The target was the ATP-binding protein of a bacterial branched-chain amino acid ABC transporter, the subunit that uses ATP to power transport. The site spanned several helices and loops and a little of one strand, mixing aromatic and aliphatic side chains with polar and charged ones.

Target sequence: MLELTNLESGYELLQVLWGVSLRVDEGEFVALLGPNGAGKTTTLRTIAGFLSPIRGDVTFQGRSIGDAAPSAVSRMGIGFVSETLNLFPAMTVHENLLVGAYAVKDKRQIAATRDLVFELFPRLHERRDQLAGTLSGGERKMLAIGRGLMPSPSLLLVDEPSLGLAPMATLATFAALKALRERGVTILLVEQNVNTTLHLVDRAYVLEQGRIVLEGTGTELLGNSHVQEAYLGI

The starting design was a helical minibinder of 75 residues: MVRRLLREVRRLLRRIRRKRRRTYFDSAELSTIMFLEEVYGYISEFVDDFDEDEKRLAEKALREIIEELEELLRR

This is the structural model for those sequences.
């Protein structure tokens, strides 16, 4: 499904990734963990086409996509939900969802995906005619995820969805991601909270200083001495 | 109307790219720029096929994009 091969990437004057290799298979829920500044967001931005690889490659469904523009990556079935609240606050909840569906021609598909978003996040349905700017931070994050779903992606990239959320909103967000995975959506999740995430995902990679330093199942990494000492406080 | 707003967004995005070479944008600002570029790109690519409801929605979105880009340029 998704494969990074010795990926080097960054910004105009700053290389952030120094040879990252990872794989996400179809139907998997995989986490990319690590401290702030390790390159987690840069990894997602490079996959999503907002950054071009310096070296290495990004392959999706057997095709190299490292040079693809974001709109092309999105049309290939990769959705991206960034860490910030990327919504139009002066447009309604419903309007924000529809903005995510411009690439979708089939209006039945748009309606079906919108209905799925409202099933995952019933509070958005209740508030569908309200301006996005009136939502709580947790509700705005739910709407951002919903908008990312509107193109019906086969792979969803999610950047620190729990950041700044109260515990109950965090649980609701993770429950929705789990439900999406059960419906066949492949997920690459970037998170800083190692303990909760390792109990949620199938496998994880730990990224430090632009390099993968560990990989394994959630269970294997929960028992790993470096993870316990550096991230779990044991 | 949509096409005129698209041209204005394109001009503002060019100014953002020039400013980005001279000024540090933090992670949240970069994410905002990327979001605005994504929506602009979708509208720009499909505008010839829009019905009237899609045109109204696009006009709303493009005006929001213009306001956000103008705010980023003021900083």
């Amino acid at each position: 499904m998704l494969e990074l091969t010795n990926l080097e990437s960054g910004y105009e004057l700053l290389q952030v990734l120094w040879g990252v290799s990872l794989r996400v298979d179809e139907g998997e829920f995989v986490a990319l963990l690590g401290p702030n500044g390790a390159g987690k967001t840069t990894t997602l931005r490079t996959i999503a086409g907002f950054l071009s690889p310096i070296r290495g490659d990004v392959t999706f469904q057997g095709r190299s996509i490292g040079d693809a523009a974001p709109s092309a990556v999105s049309r290939m079935g990769i959705g991206f939900v960034s860490e910030t609240l990327n919504l139009f606050p002066a447009m309604t909840v419903h309007e924000n969802l529809l903005v995510g569906a411009y690439a979708v021609k089939d209006k039945r598909q748009i309606a079906a995906t919108r209905d799925l978003v409202f099933e995952l996040f019933p509070r958005l349905h209740e508030r569908r005619d309200q301006l996005a700017g009136t939502l709580s931070g947790g509700e705005r994050k739910m709407l951002a995820i919903g908008r990312g779903l509107m193109p019906s992606p086969s792979l969803l990239l999610v950047d620190e969805p729990s950041l700044g959320l109260a515990p109950m909103a965090t649980l609701a967000t993770f429950a929705a991601l789990k439900a999406l995975r059960e419906r066949g959506v492949t997920i690459l999740l970037v998170e800083q909270n190692v303990n909760t995430t390792l109990h949620l995902v199938d496998r994880a990679y730990v990224l430090e200083q632009g390099r993968i330093v560990l990989e394994g199942t959630g269970t294997e990494l929960l028992g790993n001495s470096h993870v316990q000492e550096a991230y779990l406080g044991i | 109307m949509v096409r005129r707003l698209l041209r204005e967004v394109r001009r503002l995005l060019r100014r953002i790219r020039r400013k980005r070479r001279r000024t540090y944008f933090d992670s949240a600002e970069l994410s905002t720029i990327m979001f605005l570029e994504e929506v602009y790109g979708y509208i720009s690519e499909f505008v010839d096929d829009f019905d009237e409801d899609e045109k109204r929605l696009a006009e709303k979105a493009l005006r929001e994009i213009i306001e956000e880009l103008e705010e980023l340029l003021r900083r």

The binder met the site mainly through two helices. Helix 2 ran from the target's Tyr11 and Arg45 past Phe88 to Ala103, while helix 3 lay against the target's Phe88, Met91, Glu95 and Tyr102. All structures and binding outcomes described here were computed, not measured. Each mutant was made from and compared with the template, the best design at that point.

## Mutant 1: positions 35 and 57

Phe35→Tyr in helix 2 and Leu57→Arg in helix 3 greatly reduced predicted target engagement relative to the template. Phe35 had packed against the target's Asn86, Leu87, Phe88 and Arg147. Tyrosine lost Leu87 but hydrogen-bonded to Arg147 and the Asn86 backbone. Arg57 kept the leucine's contacts with target Glu95 and Leu98 while giving up Met91, Val99 and Tyr102. Placing a charge on this largely hydrophobic patch may have been costly, though the effects of the two replacements could not be separated. Neither was kept.

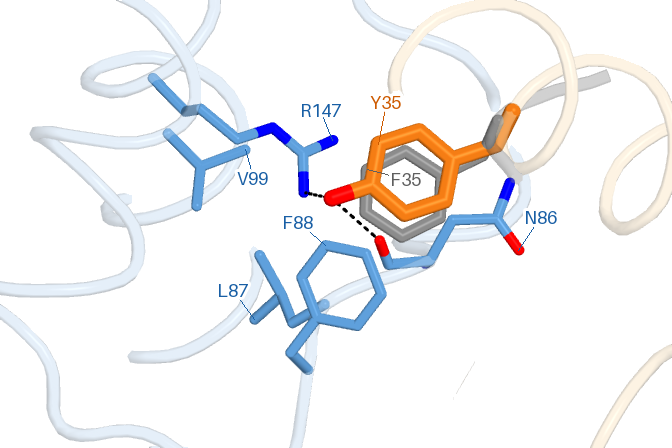
Phe35→Tyr, with the old side chain in gray, the new one in orange, and target residues Asn86, Leu87, Phe88, Val99 and Arg147 in blue. Throughout, dashed lines are the polar contacts of just the one model drawn; only those that persist from model to model count as bonds in the text.

## Mutant 2: position 64

Glu64→Lys in helix 3 made predicted binding weaker. The glutamate had rested against the target's Phe88 and Met91, whereas lysine reached only Phe88. The lost packing may explain the result, as may the reversal of charge one turn from the binder's own Lys60. The template kept Glu64.

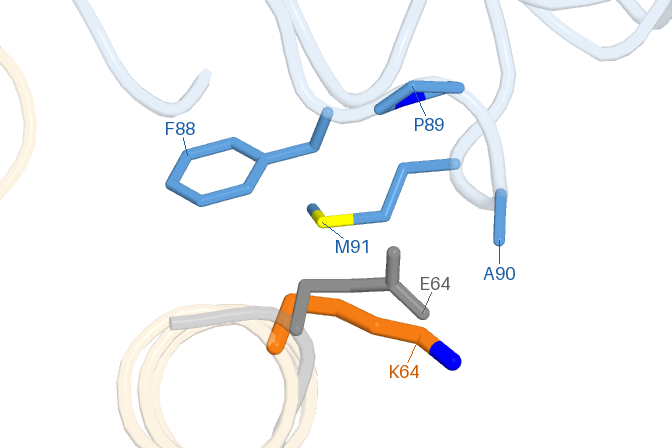
Glu64→Lys beside target residues Phe88, Pro89, Ala90 and Met91.

## Mutant 3: positions 35 and 60

The mutant combining Phe35→Tyr with Lys60→Arg in helix 3 was predicted to bind far worse, and was dropped. Tyr35 again hydrogen-bonded to target Asn86 and Arg147. Arg60 preserved the salt bridge to target Glu95 and the contact with Met91, but no longer packed against Glu95, and binder Ser27 lost its backbone hydrogen bond to target Arg45. Suspicion fell on Tyr35, common to both large losses although never tested alone. Its hydroxyl may have needed more room than this spot offered.

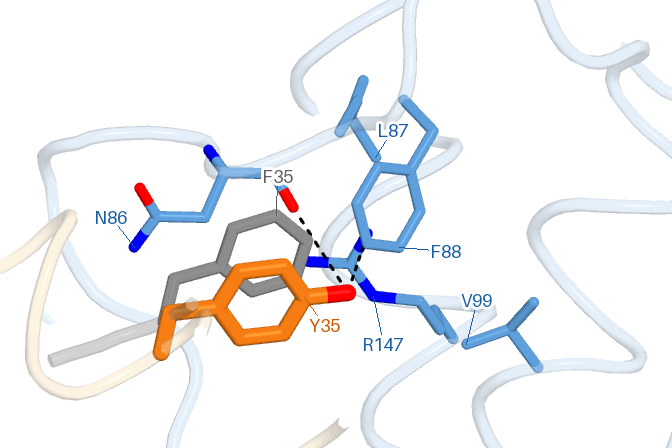
Phe35→Tyr among target residues Asn86, Leu87, Phe88, Val99 and Arg147.

## Mutant 4: position 61

Predicted affinity went up with Ala61→Thr in helix 3. Alanine had touched the target's Phe88 and Met91. Threonine kept Phe88 and exchanged Met91 for Tyr102, which it both packed against and hydrogen-bonded to. Binder Leu57 and Ala58 also gained contacts with that tyrosine, although Glu54 lost its backbone hydrogen bond to it and some packing on target Leu87 and Val99 disappeared. With a methyl and a hydroxyl on a short side chain, threonine seemed well suited to the space between the two aromatic residues. This mutant became the template.

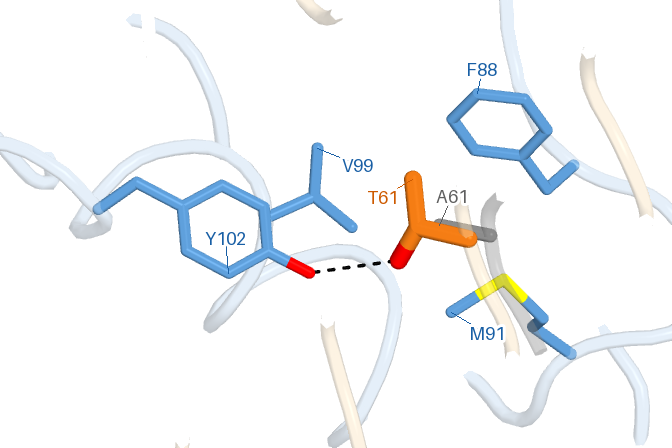
Ala61→Thr with target residues Phe88, Met91, Val99 and Tyr102.

## Mutant 5: positions 31 and 61

Ser31→Asp in helix 2, together with Thr61→Val, reduced modelled engagement. Ser31 had touched target Thr84 and hydrogen-bonded to Asn86, while aspartate formed a salt bridge with Arg45 and hydrogen bonds to Thr84. Valine, shaped like threonine but lacking its hydroxyl, left target Tyr102 for Met91, and the contacts that binder Leu57 and Ala58 had just gained disappeared too. The looser hold on Tyr102 plausibly outweighed anything the aspartate added. The template was unchanged.

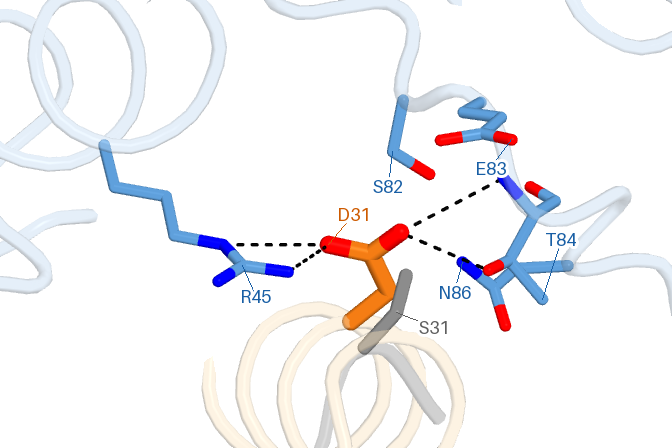
Ser31→Asp with target residues Arg45, Ser82, Glu83, Thr84 and Asn86.

## Mutant 6: position 41

Gly41→His in helix 2 weakened predicted binding and was not kept. Glycine had only grazed the target's Ser71, and histidine found no stable partner. Binder Ala58 stopped packing against target Tyr102, but the contacts at position 41 itself did not explain the decline.

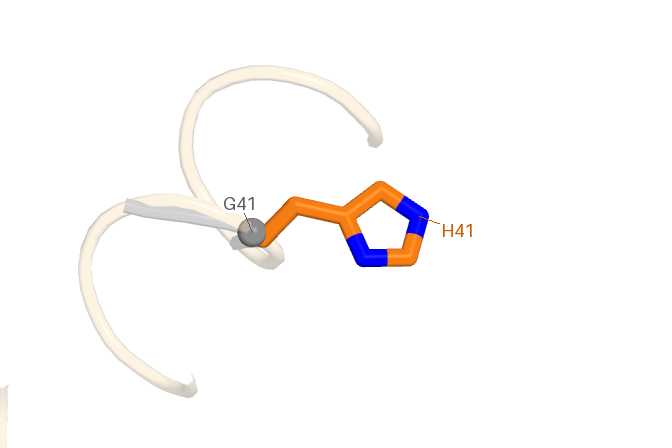
Gly41→His, with no target residue near enough to be drawn.

## Mutant 7: position 61

The Thr61→Leu mutant was predicted to bind the target far worse. Threonine had packed between target Phe88 and Tyr102, but with leucine the binder could not be placed reliably, so there were no new contacts to interpret. A larger side chain with no hydroxyl may have crowded this spot while forfeiting the hydrogen bond to Tyr102. Thr61 stayed.

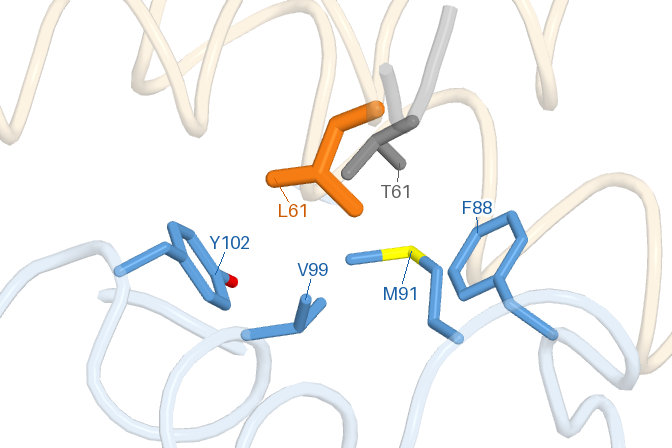
Thr61→Leu with target residues Phe88, Met91, Val99 and Tyr102.

## Mutant 8: position 54

Predicted affinity rose with Glu54→Gln, early in helix 3. Glutamate had formed a salt bridge with the target's Lys107, whereas glutamine only brushed Tyr102 and Val104, so the contacts did not account for the gain. One possibility was that a neutral amide eased repulsion in an acidic stretch of the binder that included Asp51. Gln54 joined Thr61 in the template.

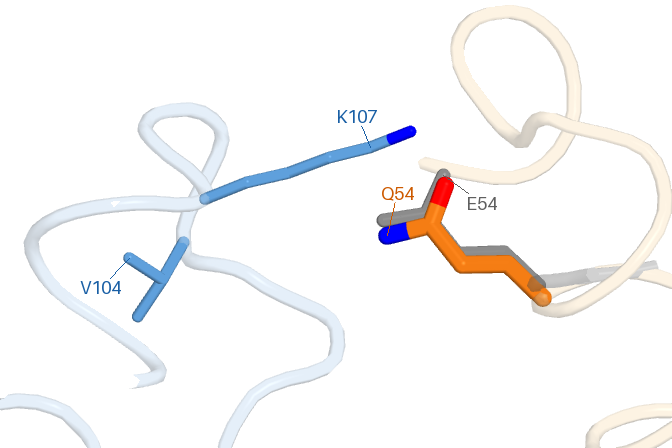
Glu54→Gln near target residues Val104 and Lys107.

## Mutant 9: positions 30 and 68

With Leu30→Ile in helix 2 and Glu68→Asn in helix 3, computed engagement was comparable to the template's. Isoleucine retained the leucine's packing against target Tyr11 and added Arg45. Glu68 had scarcely reached target Pro89, and asparagine made no lasting contact. Both positions lay at the ends of the interface, where modest changes seemed to matter little. Neither replacement was carried forward.

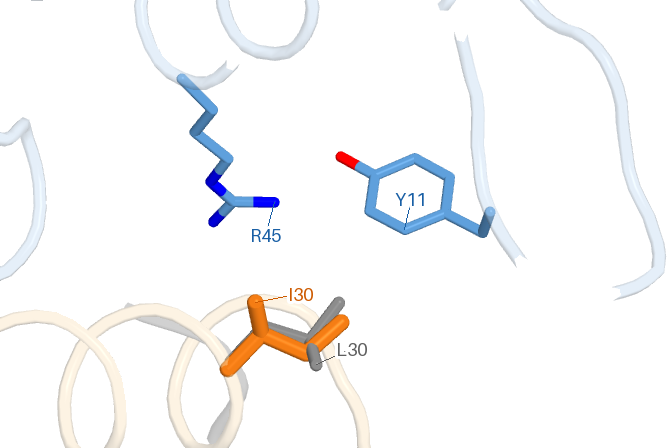
Leu30→Ile beside target residues Tyr11 and Arg45.

## Mutant 10: positions 38 and 46

Glu38→Lys and Phe46→Asn, both in helix 2, made predicted binding stronger. Residue 38 lay against the target's Phe50 whichever charge it carried, presumably through its aliphatic stem. Phe46 had packed against target Arg75 and Ala103, while asparagine hydrogen-bonded to Lys105. Elsewhere, binder Ser31 traded a hydrogen bond to target Ser82 for one to Arg45, and binder Leu30 slipped off target Tyr11. A small polar residue may have suited the basic rim near position 46 better than a ring, but neither replacement was tested alone. Both entered the template.

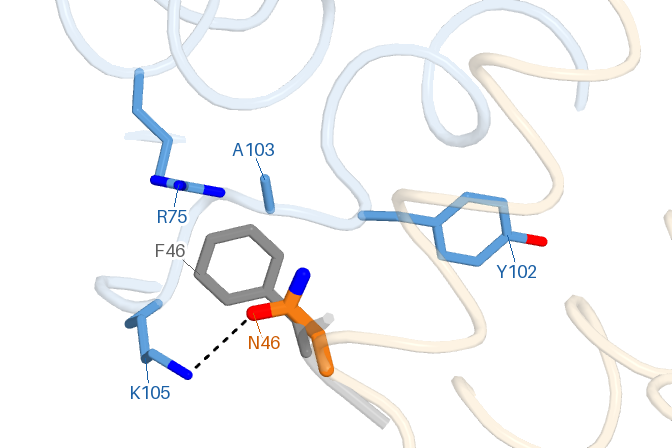
Phe46→Asn with target residues Arg75, Tyr102, Ala103 and Lys105.

## Mutant 11: positions 41 and 42

The mutant carrying Gly41→Ala and Tyr42→Ile in helix 2 was predicted to bind better. Tyr42 had lain against target Ser71 and Ser74, hydrogen-bonding to the latter. Isoleucine kept Ser71 and picked up Tyr102 and Ala103, while Ala41 only skimmed Ser71. Binder Leu30 regained target Tyr11, and binder Val39 lost its contact with Tyr102. The gain could have come from isoleucine's hydrophobic packing, from alanine favoring a helix more than glycine does, or from both. The pair was carried forward.

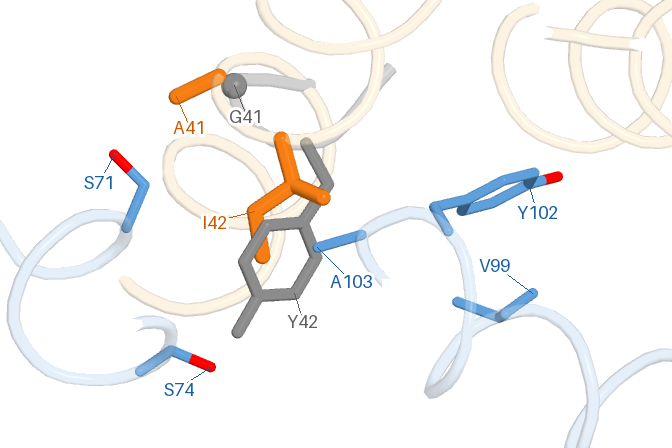
Tyr42→Ile and Gly41→Ala with target residues Ser71, Ser74, Val99, Tyr102 and Ala103.

## Mutant 12: position 31

Predicted affinity stayed about the same with Ser31→Asp alone. Serine's hydrogen bond to target Arg45 became a salt bridge, and aspartate added packing against Ser82 and a hydrogen bond to Thr84. The cost of stripping water from a carboxylate may have cancelled these additions. The result also pointed to Val61 as the likelier liability in mutant 5, although the template had since changed. Ser31 was retained.

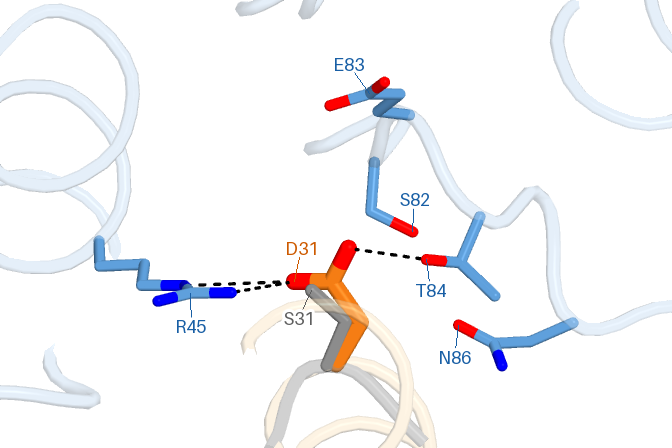
Ser31→Asp near target residues Arg45, Ser82, Glu83, Thr84 and Asn86.

## Mutant 13: positions 34 and 35

Met34→Tyr and Phe35→Gln in helix 2 left modelled engagement comparable to the template's. Tyr34 covered the target's Arg45 and Phe50, as methionine had. Gln35 kept target Asn86 but gave up Phe88 and Arg147 for Phe80. An aromatic ring at position 35 therefore appeared dispensable in this pairing, though Tyr34 might have masked a loss. Neither replacement was adopted.

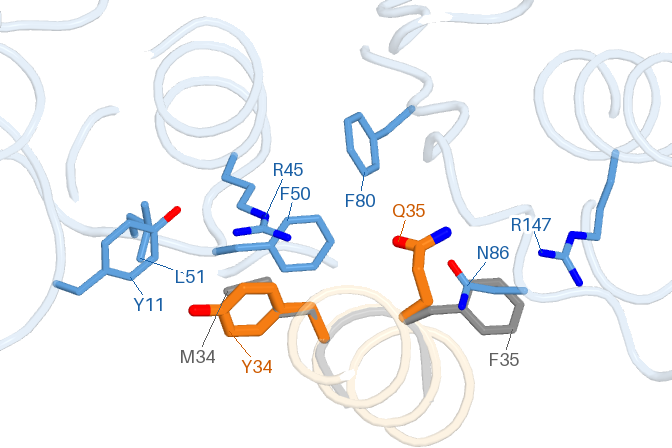
Phe35→Gln and Met34→Tyr with target residues including Arg45, Phe50, Phe80, Asn86 and Arg147.

## Mutant 14: positions 35 and 61

Phe35→Gln with Thr61→Arg made predicted binding far weaker, and the template stood. Gln35 touched only target Asn86. Arg61 lay against target Phe88 and Met91, losing threonine's packing and hydrogen bond with Tyr102. Along helix 2, binder Ser31, Val39 and Ile42 lost their respective contacts with target Arg45, Val99 and Tyr102. Since Gln35 had been tolerated beside Tyr34, the long, charged arginine was the more probable cause.

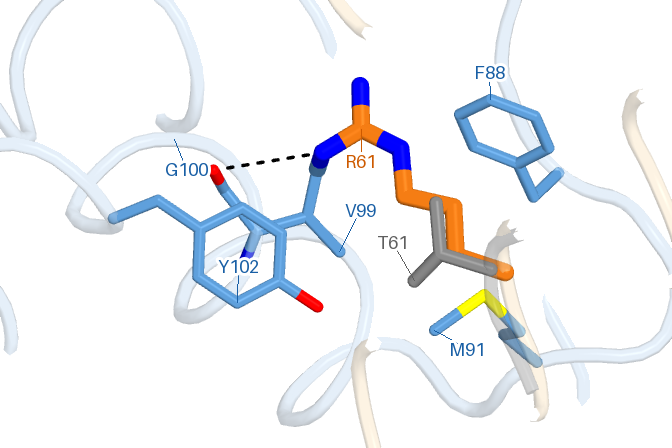
Thr61→Arg with target residues Phe88, Met91, Val99, Gly100 and Tyr102.

## Mutant 15: positions 45 and 50

The mutant with Glu45→Ala in helix 2 and Phe50→Tyr in the following binder loop was predicted to bind about equally well. Alanine gave up a hydrogen bond to target Ser71 and a salt bridge with Arg75. Tyr50 still packed against target Tyr102 and added a hydrogen bond to its backbone. Either the loss and gain balanced, or neither mattered much. The template was left as it was.

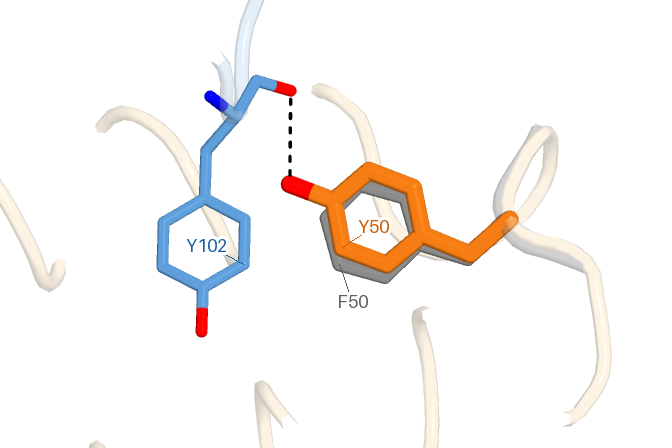
The binder's Phe50→Tyr beside target residue Tyr102.

## Mutant 16: positions 65 and 68

Predicted affinity was essentially unchanged by Ile65→Leu and Glu68→Ala in helix 3. Leucine met target Phe88 as isoleucine had, and alanine shed only faint contacts with Leu87, Phe88 and Pro89. Binder Leu36 came away from target Phe88, and binder Ser31 from target Thr84, without evident cost. Either aliphatic residue seemed adequate at position 65, and neither replacement was kept.

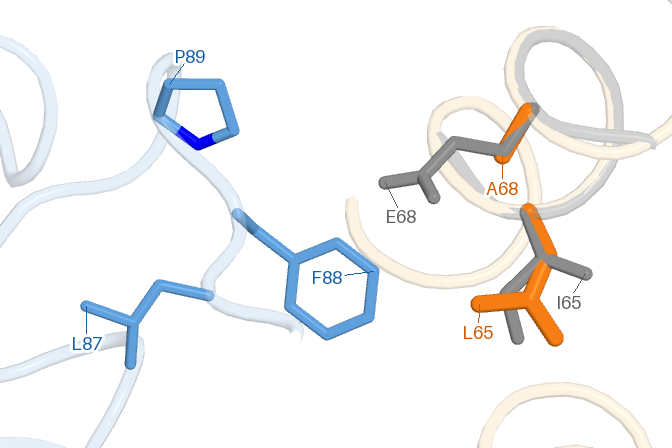
Ile65→Leu and Glu68→Ala near target residues Leu87, Phe88 and Pro89.

## Mutant 17: position 45

Glu45→Asp gave computed engagement comparable to the template's and was not adopted. The shorter side chain hardly reached target Ser71 and Arg75, losing both the hydrogen bond and the salt bridge. Together with the alanine result, this suggested that those interactions contributed little, perhaps because water competed for them at the rim.

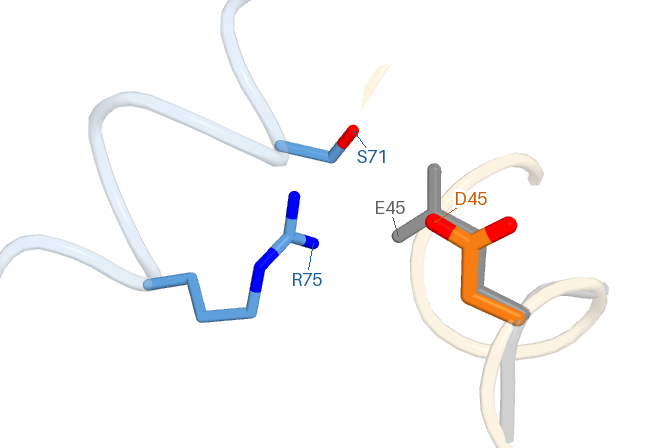
Glu45→Asp near target residues Ser71 and Arg75.

## The best design and what the target favored

The best design was mutant 11, which carried Glu38→Lys, Gly41→Ala, Tyr42→Ile, Phe46→Asn, Glu54→Gln and Ala61→Thr. It was predicted to bind far better than the starting design, and its interface was modelled with confidence.

Final sequence: MVRRLLREVRRLLRRIRRKRRRTYFDSAELSTIMFLEKVYAIISENVDDFDEDQKRLAEKTLREIIEELEELLRR

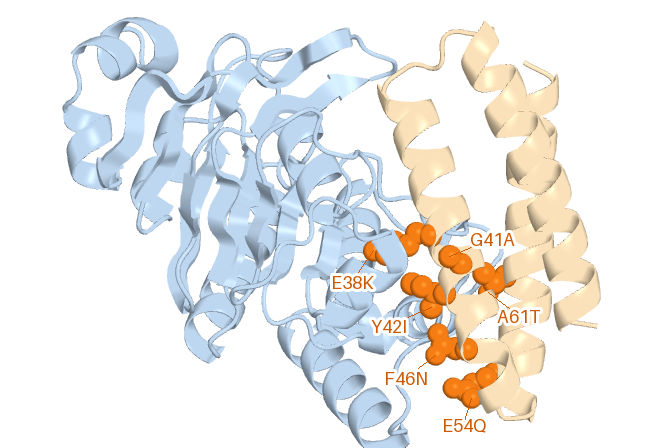
The final complex, with the target in pale blue, the binder in pale orange and the side chains that differ from the start as orange spheres.

The predictions favored a binder that enclosed the target's Phe88 and Tyr102. Binder Phe35, Leu36, Glu64 and Ile65 surrounded the former, while Ile42, Ile43, Phe50, Leu57 and Ala58 surrounded the latter. Thr61 bridged the two and gave the clearest preference, for a small side chain able to hydrogen-bond to Tyr102. Around this largely hydrophobic core, the predictions favored neutral glutamine at binder position 54 and, as pairs, alanine at 41 with isoleucine at 42, and lysine at 38 with asparagine at 46. Positions 30, 31, 34, 45, 50, 65 and 68 each tolerated a replacement without benefit.

The predictions argued against valine, leucine or arginine at binder position 61, histidine at 41, lysine at 64, tyrosine at 35, and arginine at 57 or 60, though only Leu61, His41 and Lys64 were tested alone. Extra hydrogen bonds and salt bridges were a poor guide to predicted affinity, and a close fit around the target's Tyr102 appeared to matter more.